Interviewer: A tyrosine lies amid the hydrophobic side chains of this site on the hydrogenase maturation factor HypA, with glutamates around the rim.

The target is: MLCCFLFWAQGPVFFQKVSQTEKTEGSASAMHELPVVLDIIRTMEEETKKRGLKKITEIDLVIGELSSIVDESVQMYFEIAAEGTPCANAKLVFDHRPAMLQCTVCKRKFPHGKDFLCPYCGGDSVLVQGTGREFYIRSYDGGQG

The starting minibinder, 63 residues long, is: QEEENKKIRLLIKLIIEALRSLKAMAASEASSSGSSSSESAKERERIVRIAAKLIARLIKELQ

Folding the sequences together gives this model.
């Protein structure tokens, strides 16, 4: 299925933290892997219906270093939660991304380090919005299997 | 042996988190009174199933 392969490599499948859009954050509340895994499975179920696929064989996940999501927790929940769905036995691939900073003086971007000082000019830096806390499906592979 | 202990600790962590999710769902349904839907019931059932399977796997690891 050539169309499926093209979507795998380049299609942005955004599983933004949809459940987070309505949630109220308590200061004691931590990131939970379970809701994230359930969102992944629901979205893969939707994608298989939309594309006419019978199974998902691989799911590529992007995880920001500040997300506090643990690969082993995601893997364990997914193995169990995916049973009886099209993504049962799908391989999870974890792509960890660093939090990025941007210098307020020289505007260069660089990975988060020990502090917020720019390694090029010594100026202060700020977090680049959208980095470090991301979690989404970058791509997936599936077939008529 | 050390890998088995790490797996056991992970299983316990995940069971506790799944049970906390169920507790939170029960509290939300009680305060919403009659706003439960079939989608909420499906999600609750899925989480119950996950918790039960995690517990079963923990028992297997302890044998």
């Amino acid at each position: 299925m050539l169309c499926c392969f093209l979507f795998w490599a380049q299609g942005p499948v955004f599983f933004q933290k949809v459940s987070q859009t309505e949630k109220t954050e308590g200061s004691a509340s931590a990131m939970h892997e379970l809701p994230v895994v359930l969102d992944i499975i629901r979205t893969m179920e939707e994608e298989t219906k939309k594309r006419g696929l019978k199974k998902i064989t691989e799911i590529d996940l992007v995880i920001g270093e500040l997300s506090s999501i643990v690969d082993e927790s995601v893997q364990m929940y997914f193995e169990i939660a995916a049973e009886g769905t099209p993504c049962a036995n799908a391989k999870l691939v974890f792509d960890h991304r660093p939090a990025m900073l941007q210098c307020t003086v020289c505007k260069r971007k660089f990975p988060h380090g020990k502090d917020f000082l720019c390694p090029y000019c010594g100026g202060d830096s700020v977090l680049v919005q959208g980095t470090g806390r991301e979690f989404y499906i970058r791509s997936y592979d599936g077939g008529q299997g | 042996q050390e890998e088995e202990n790490k797996k056991i600790r992970l299983l316990i962590k995940l069971i506790i988190e799944a049970l906390r999710s169920l507790k939170a769902m029960a509290a939300s349904e009680a305060s919403s009174s009659g706003s439960s839907s079939s989608e909420s019931a499906k999600e609750r059932e899925r989480i119950v199933r996950i918790a039960a399977k995690l517990i079963a796997r923990l028992i297997k690891e302890l044998q």

How do they meet?

Designer: Every structure and outcome here is computed, and none is measured. The binder's first helix lays Leu14 against that tyrosine, the target's Tyr77. Its second helix adds Ile50 and Leu54, flanked by salt bridges. This design is our first baseline.

Interviewer: Does Leu10→Pro + Ala18→Tyr + Ile50→Thr gain or lose affinity?

Designer: It is predicted to lose a lot, leaving no reliable pose. Binder Leu10 originally touches target Glu72, and Ile50 covers target Tyr77, Ile80 and Ala81. Proline may disrupt the helix, tyrosine may crowd the interface, and threonine adds polarity, but their effects aren't separable.

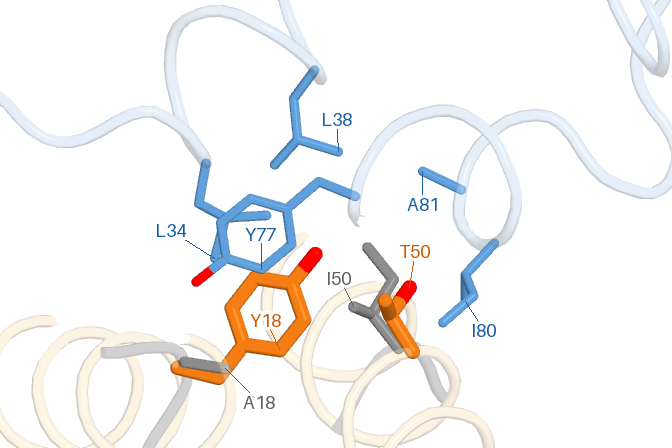
Ile50→Thr and Ala18→Tyr are overlaid on the baseline pose near target Leu34, Tyr77 and Ile80, with old side chains gray, new ones orange and target residues blue. The close-ups each come from a single predicted structure, whose polar contacts are dashed; the description keeps to bonds found in a majority of the models.

Interviewer: What does Arg46→Glu + Leu54→Ile + Arg57→Asn do to affinity?

Designer: It lowers predicted affinity sharply. The baseline arginines pair with target Glu45 and Glu79, so removing both and adding a negative charge plausibly hurts, as might reshaping Leu54.

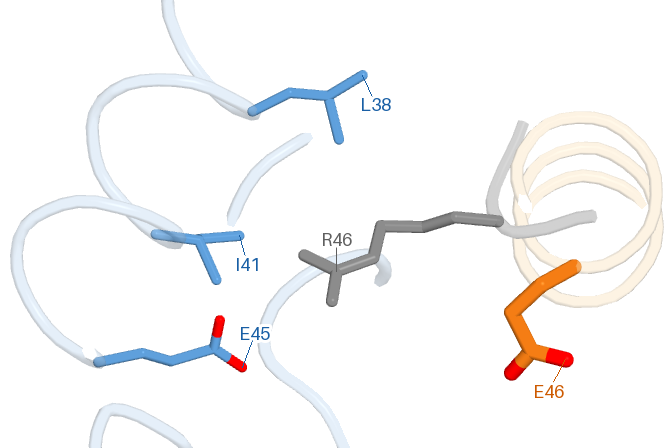
Arg46→Glu is overlaid on the baseline pose near target Leu38, Ile41 and Glu45.

Interviewer: Is Lys7→Val + Glu43→Asp + Leu54→Tyr a stronger binder?

Designer: No, it's modelled as much weaker. Binder Lys7 and Glu43 only graze the target, whereas Leu54 nestles among target Met76, Tyr77 and Ile80, where tyrosine may not fit.

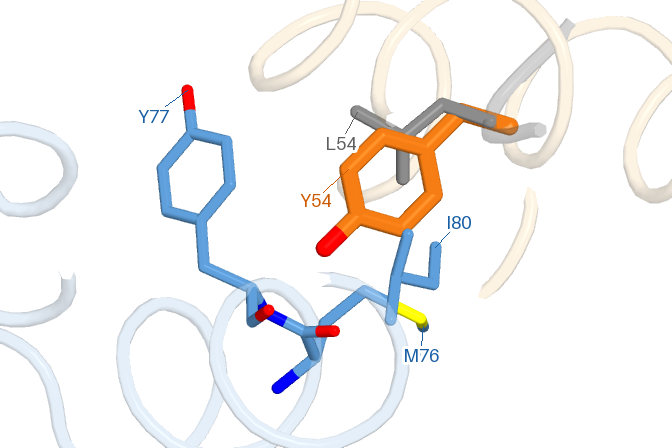
Leu54→Tyr is overlaid on the baseline pose near target Met76, Tyr77 and Ile80.

Interviewer: Does Lys13→Arg + Glu17→Leu + Ala18→Gly hold the target more firmly?

Designer: No, far less firmly in the prediction, despite removing a negative charge near target Glu33. Glycine may loosen the binder's first helix, or position 17 may need a polar group.

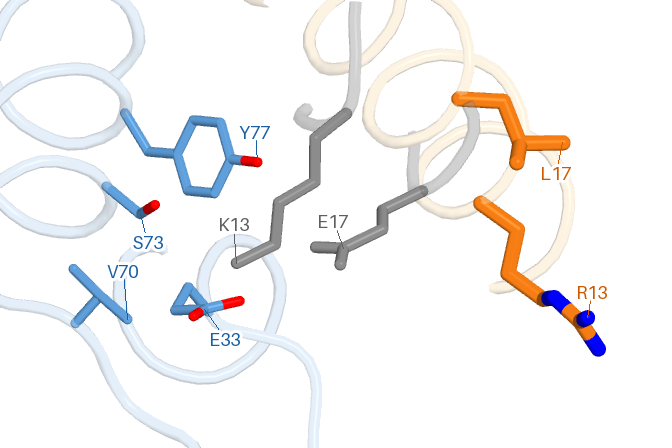
Glu17→Leu and Lys13→Arg appear with target Glu33, Ser73 and Tyr77.

Interviewer: Is Arg46→Met + Ile50→Val + Arg57→Tyr a gain or a loss?

Designer: A large predicted loss. The arginines that pair with target Glu45 and Glu79 disappear again, which suggests they matter, although this variant isolates neither.

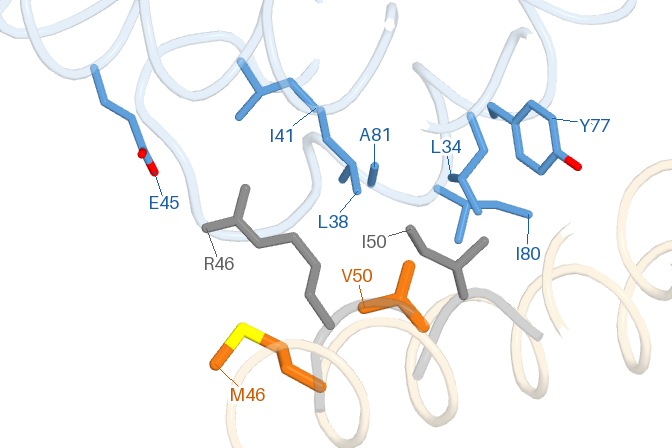
Ile50→Val and Arg46→Met are overlaid on the baseline pose near target Glu45, Tyr77 and Ile80.

Interviewer: How does Ala24→Glu affect affinity?

Designer: Computed affinity holds steady. Neither side chain makes lasting target contact from this first-helix position, and the baseline stays.

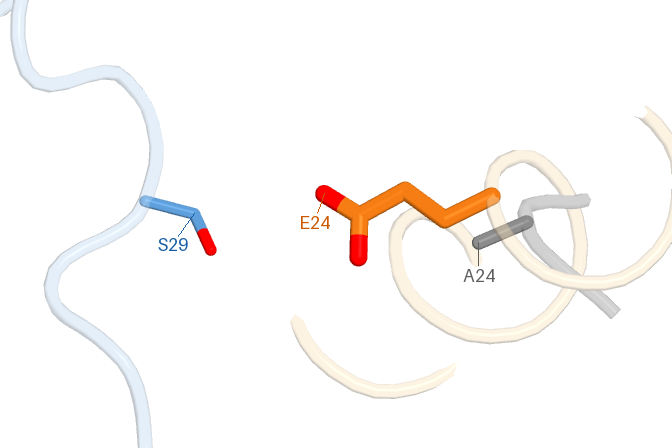
Ala24→Glu appears with target Ser29.

Interviewer: Does Leu10→Asn + Leu11→His + Ala18→Asn bind more strongly?

Designer: No, predicted binding is far weaker. The binder's leucines rest against target Glu72 and Met76, and its alanine skims target Leu34 and Tyr77. Making all three polar probably sacrifices hydrophobic packing.

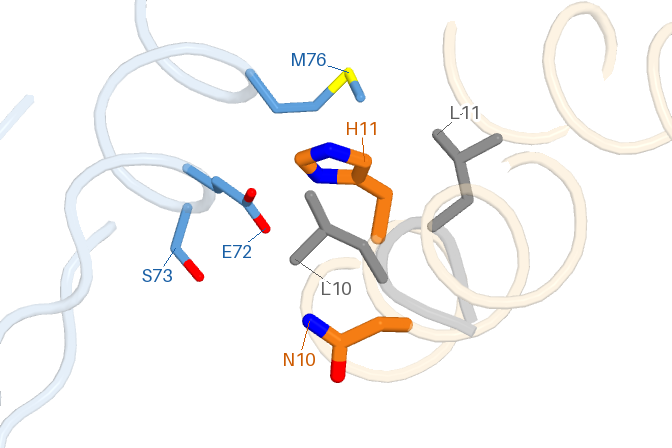
Leu11→His and Leu10→Asn are overlaid on the baseline pose near target Glu72, Ser73 and Met76.

Interviewer: Is the grip firmer with Leu11→Phe + Arg49→Leu + Lys53→Gln?

Designer: No, it's expected to be much looser. Glutamine cannot keep binder Lys53's salt bridge to target Glu83, but without a dependable pose, the other mutations remain suspects too.

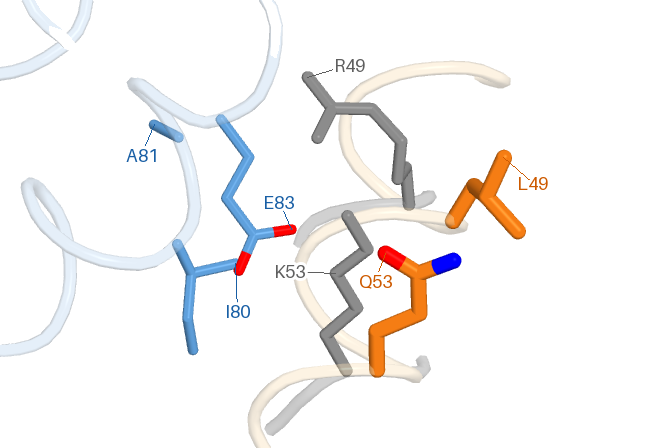
Lys53→Gln and Arg49→Leu are overlaid on the baseline pose near target Ile80, Ala81 and Glu83.

Interviewer: Does Leu10→Phe lose or gain affinity?

Designer: It gains predicted affinity and becomes the baseline. Leucine reaches only target Glu72, while phenylalanine also covers Ser73 and Met76. The broader ring apparently outweighs binder Leu11's lost contact with that methionine.

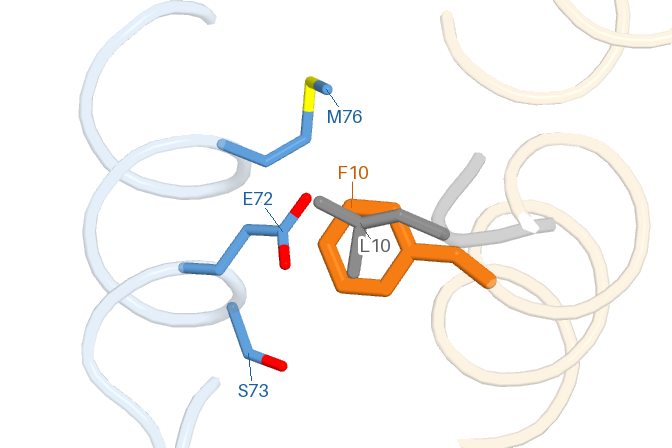
Leu10→Phe appears with target Glu72, Ser73 and Met76.

Interviewer: What happens to affinity with Glu17→Gln + Ser21→Tyr + Ile47→Val?

Designer: Modelled affinity rises, and all three carry forward. Glutamine keeps the baseline glutamate's hydrogen bonds to the target backbone at Glu33 and Leu34. It loses one to target Tyr77, but replaces charge repulsion with a hydrogen bond to Glu33. Tyrosine spreads across target Leu34, Pro35 and Leu38, where serine hardly reaches, while valine keeps Leu38 and gives up Leu34. No single mutation can take the credit.

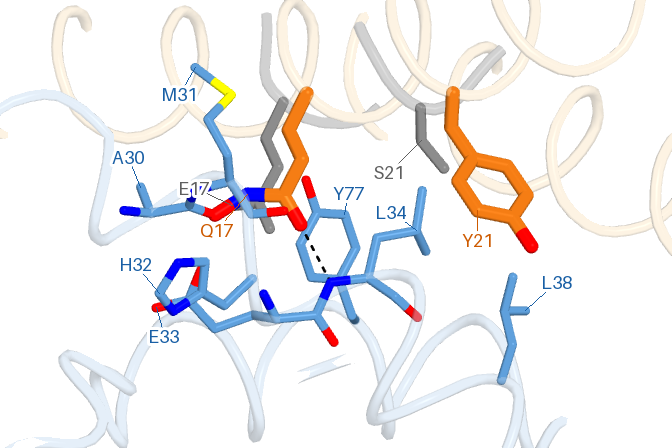
Glu17→Gln and Ser21→Tyr appear with target Glu33, Leu34, Leu38 and Tyr77.

Interviewer: Is Ile50→Val alone stronger?

Designer: No, it's predicted to bind about as well, so isoleucine stays. Valine still meets target Tyr77, Ile80 and Ala81, though binder Gln17 loses a hydrogen bond to target Glu33. This tolerance points toward the arginine mutations in the earlier variant containing Val50.

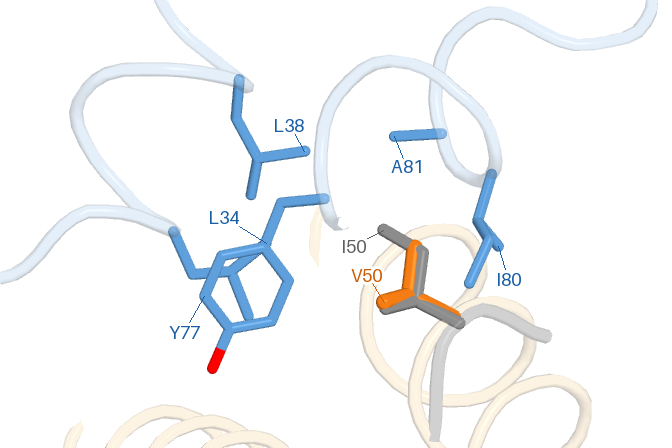
Ile50→Val appears with target Tyr77, Ile80 and Ala81.

Interviewer: Does Lys7→Ala + Arg20→Glu + Arg49→Tyr bind the target more firmly?

Designer: Yes, more firmly by prediction, making it the baseline. Binder Tyr49 lies against target Ile80 and Glu83, which arginine only brushes, and hydrogen-bonds to Glu83. Meanwhile, binder Lys53 and Arg57 lose their salt bridges. Positions 7 and 20 make no steady contact before or after, so the ring is a plausible contributor, though untested alone.

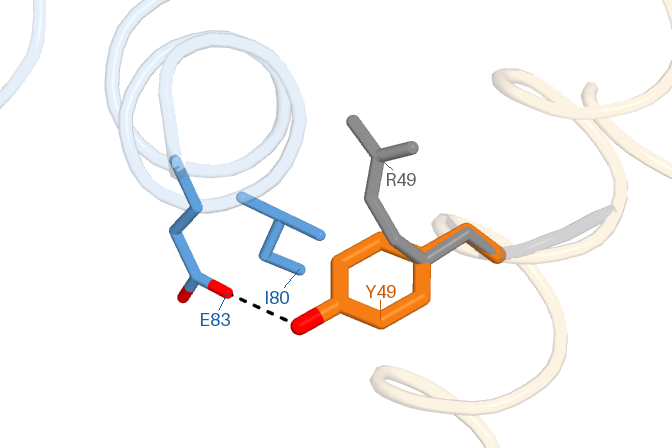
Arg49→Tyr appears with target Ile80 and Glu83, the old binder overlaid on the new pose.

Interviewer: Does Glu39→Arg bring a gain or a loss?

Designer: Neither, in computed affinity. Neither side chain engages the target consistently from this second-helix position, and the baseline stands.

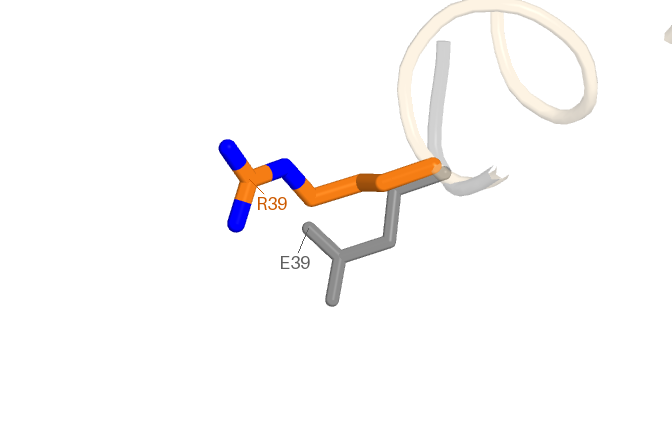
Glu39→Arg appears with no target residue close enough to draw.

Interviewer: What does Glu43→Asn do to affinity?

Designer: Nothing meaningful is predicted, so glutamate stays. Asparagine keeps contact with target Leu38 but drops the salt bridge to target Arg42. Binder Glu39 now leans on that arginine, perhaps compensating.

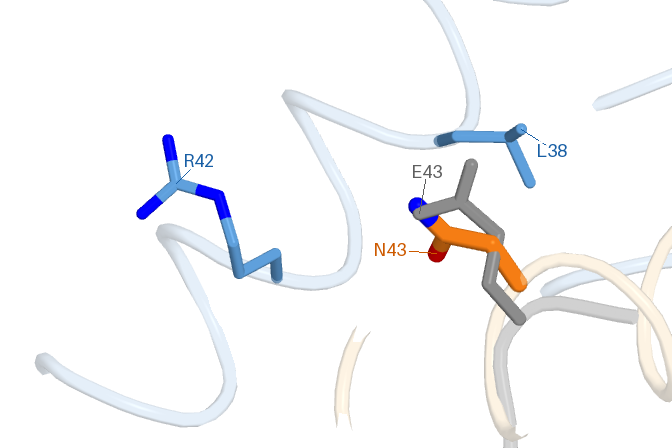
Glu43→Asn appears with target Leu38 and Arg42.

Interviewer: Does Val47→Ser make a stronger binder?

Designer: No, a far weaker one in the model. Valine sits against target Leu38, which serine scarcely touches. The pose shifts and, although other contacts form, binder Glu43 and Arg46 leave Leu38, and Tyr49 leaves target Ile80. A hydrophobic side chain here seems to anchor the second helix.

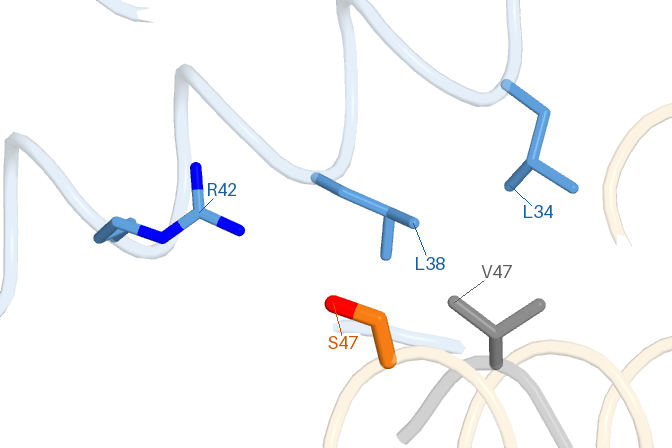
Val47→Ser appears with target Leu34, Leu38 and Arg42.

Interviewer: Is the target held more firmly with Glu20→Ile?

Designer: No, the predicted hold is far weaker, with no trustworthy pose. Binder Glu20 has no steady target contact, so the contacts don't explain this.

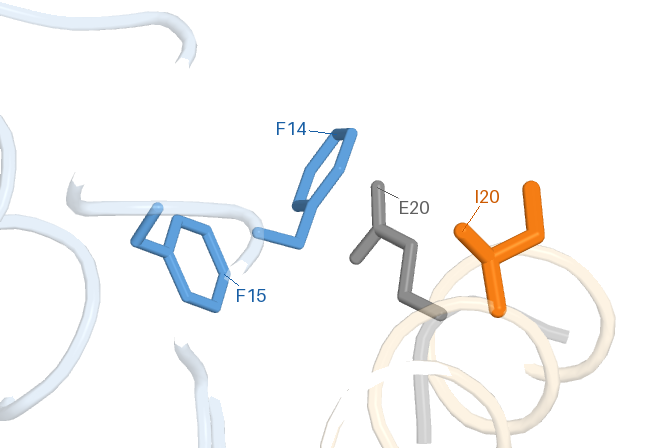
Glu20→Ile is overlaid on the baseline pose near target Phe14 and Phe15.

Interviewer: Which design comes out best?

Designer: The one carrying Lys7→Ala + Leu10→Phe + Glu17→Gln + Arg20→Glu + Ser21→Tyr + Ile47→Val + Arg49→Tyr. It is predicted to bind far better than the start, with a confidently modelled interface.

Its sequence is: QEEENKAIRFLIKLIIQALEYLKAMAASEASSSGSSSSESAKERERVVYIAAKLIARLIKELQ

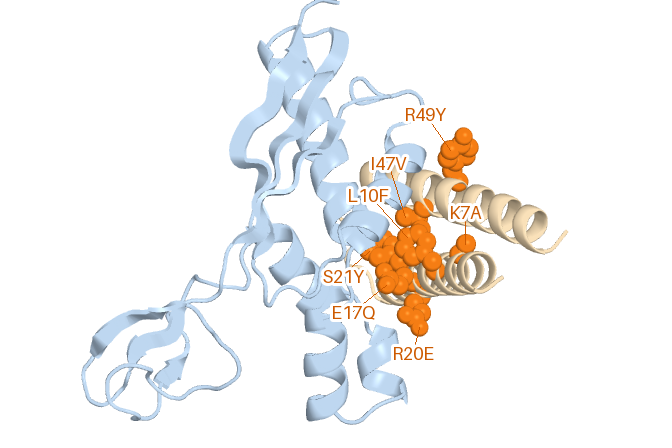
The whole complex shows the target in pale blue and the binder in pale orange, with side chains changed from the start as orange spheres.

Interviewer: So what does this target want from a binder?

Designer: The predictions favor broad hydrophobic coverage with polar partners at the rim. On the binder's first helix, that means aromatic Phe10 over target Met76, Leu14 against target Tyr77, neutral, polar Gln17 beside target Glu33, and Tyr21 across target Leu34, Pro35 and Leu38.

On the second helix, they favor Val47 against target Leu38, with isoleucine or valine at 50 and leucine at 54 over target Tyr77 and Ile80. Binder Tyr49 meets target Glu83, the long side chains of Lys53 and Arg57 rest on target Ile80, and positively charged Lys42 and Arg46 pair with target Glu45.

They disfavor serine at binder position 47 and isoleucine at 20. Less certainly, since these mutations come in combinations, they warn against proline or glycine in the first helix, polar replacements for the packing leucines, and removing Arg46 and Arg57 together.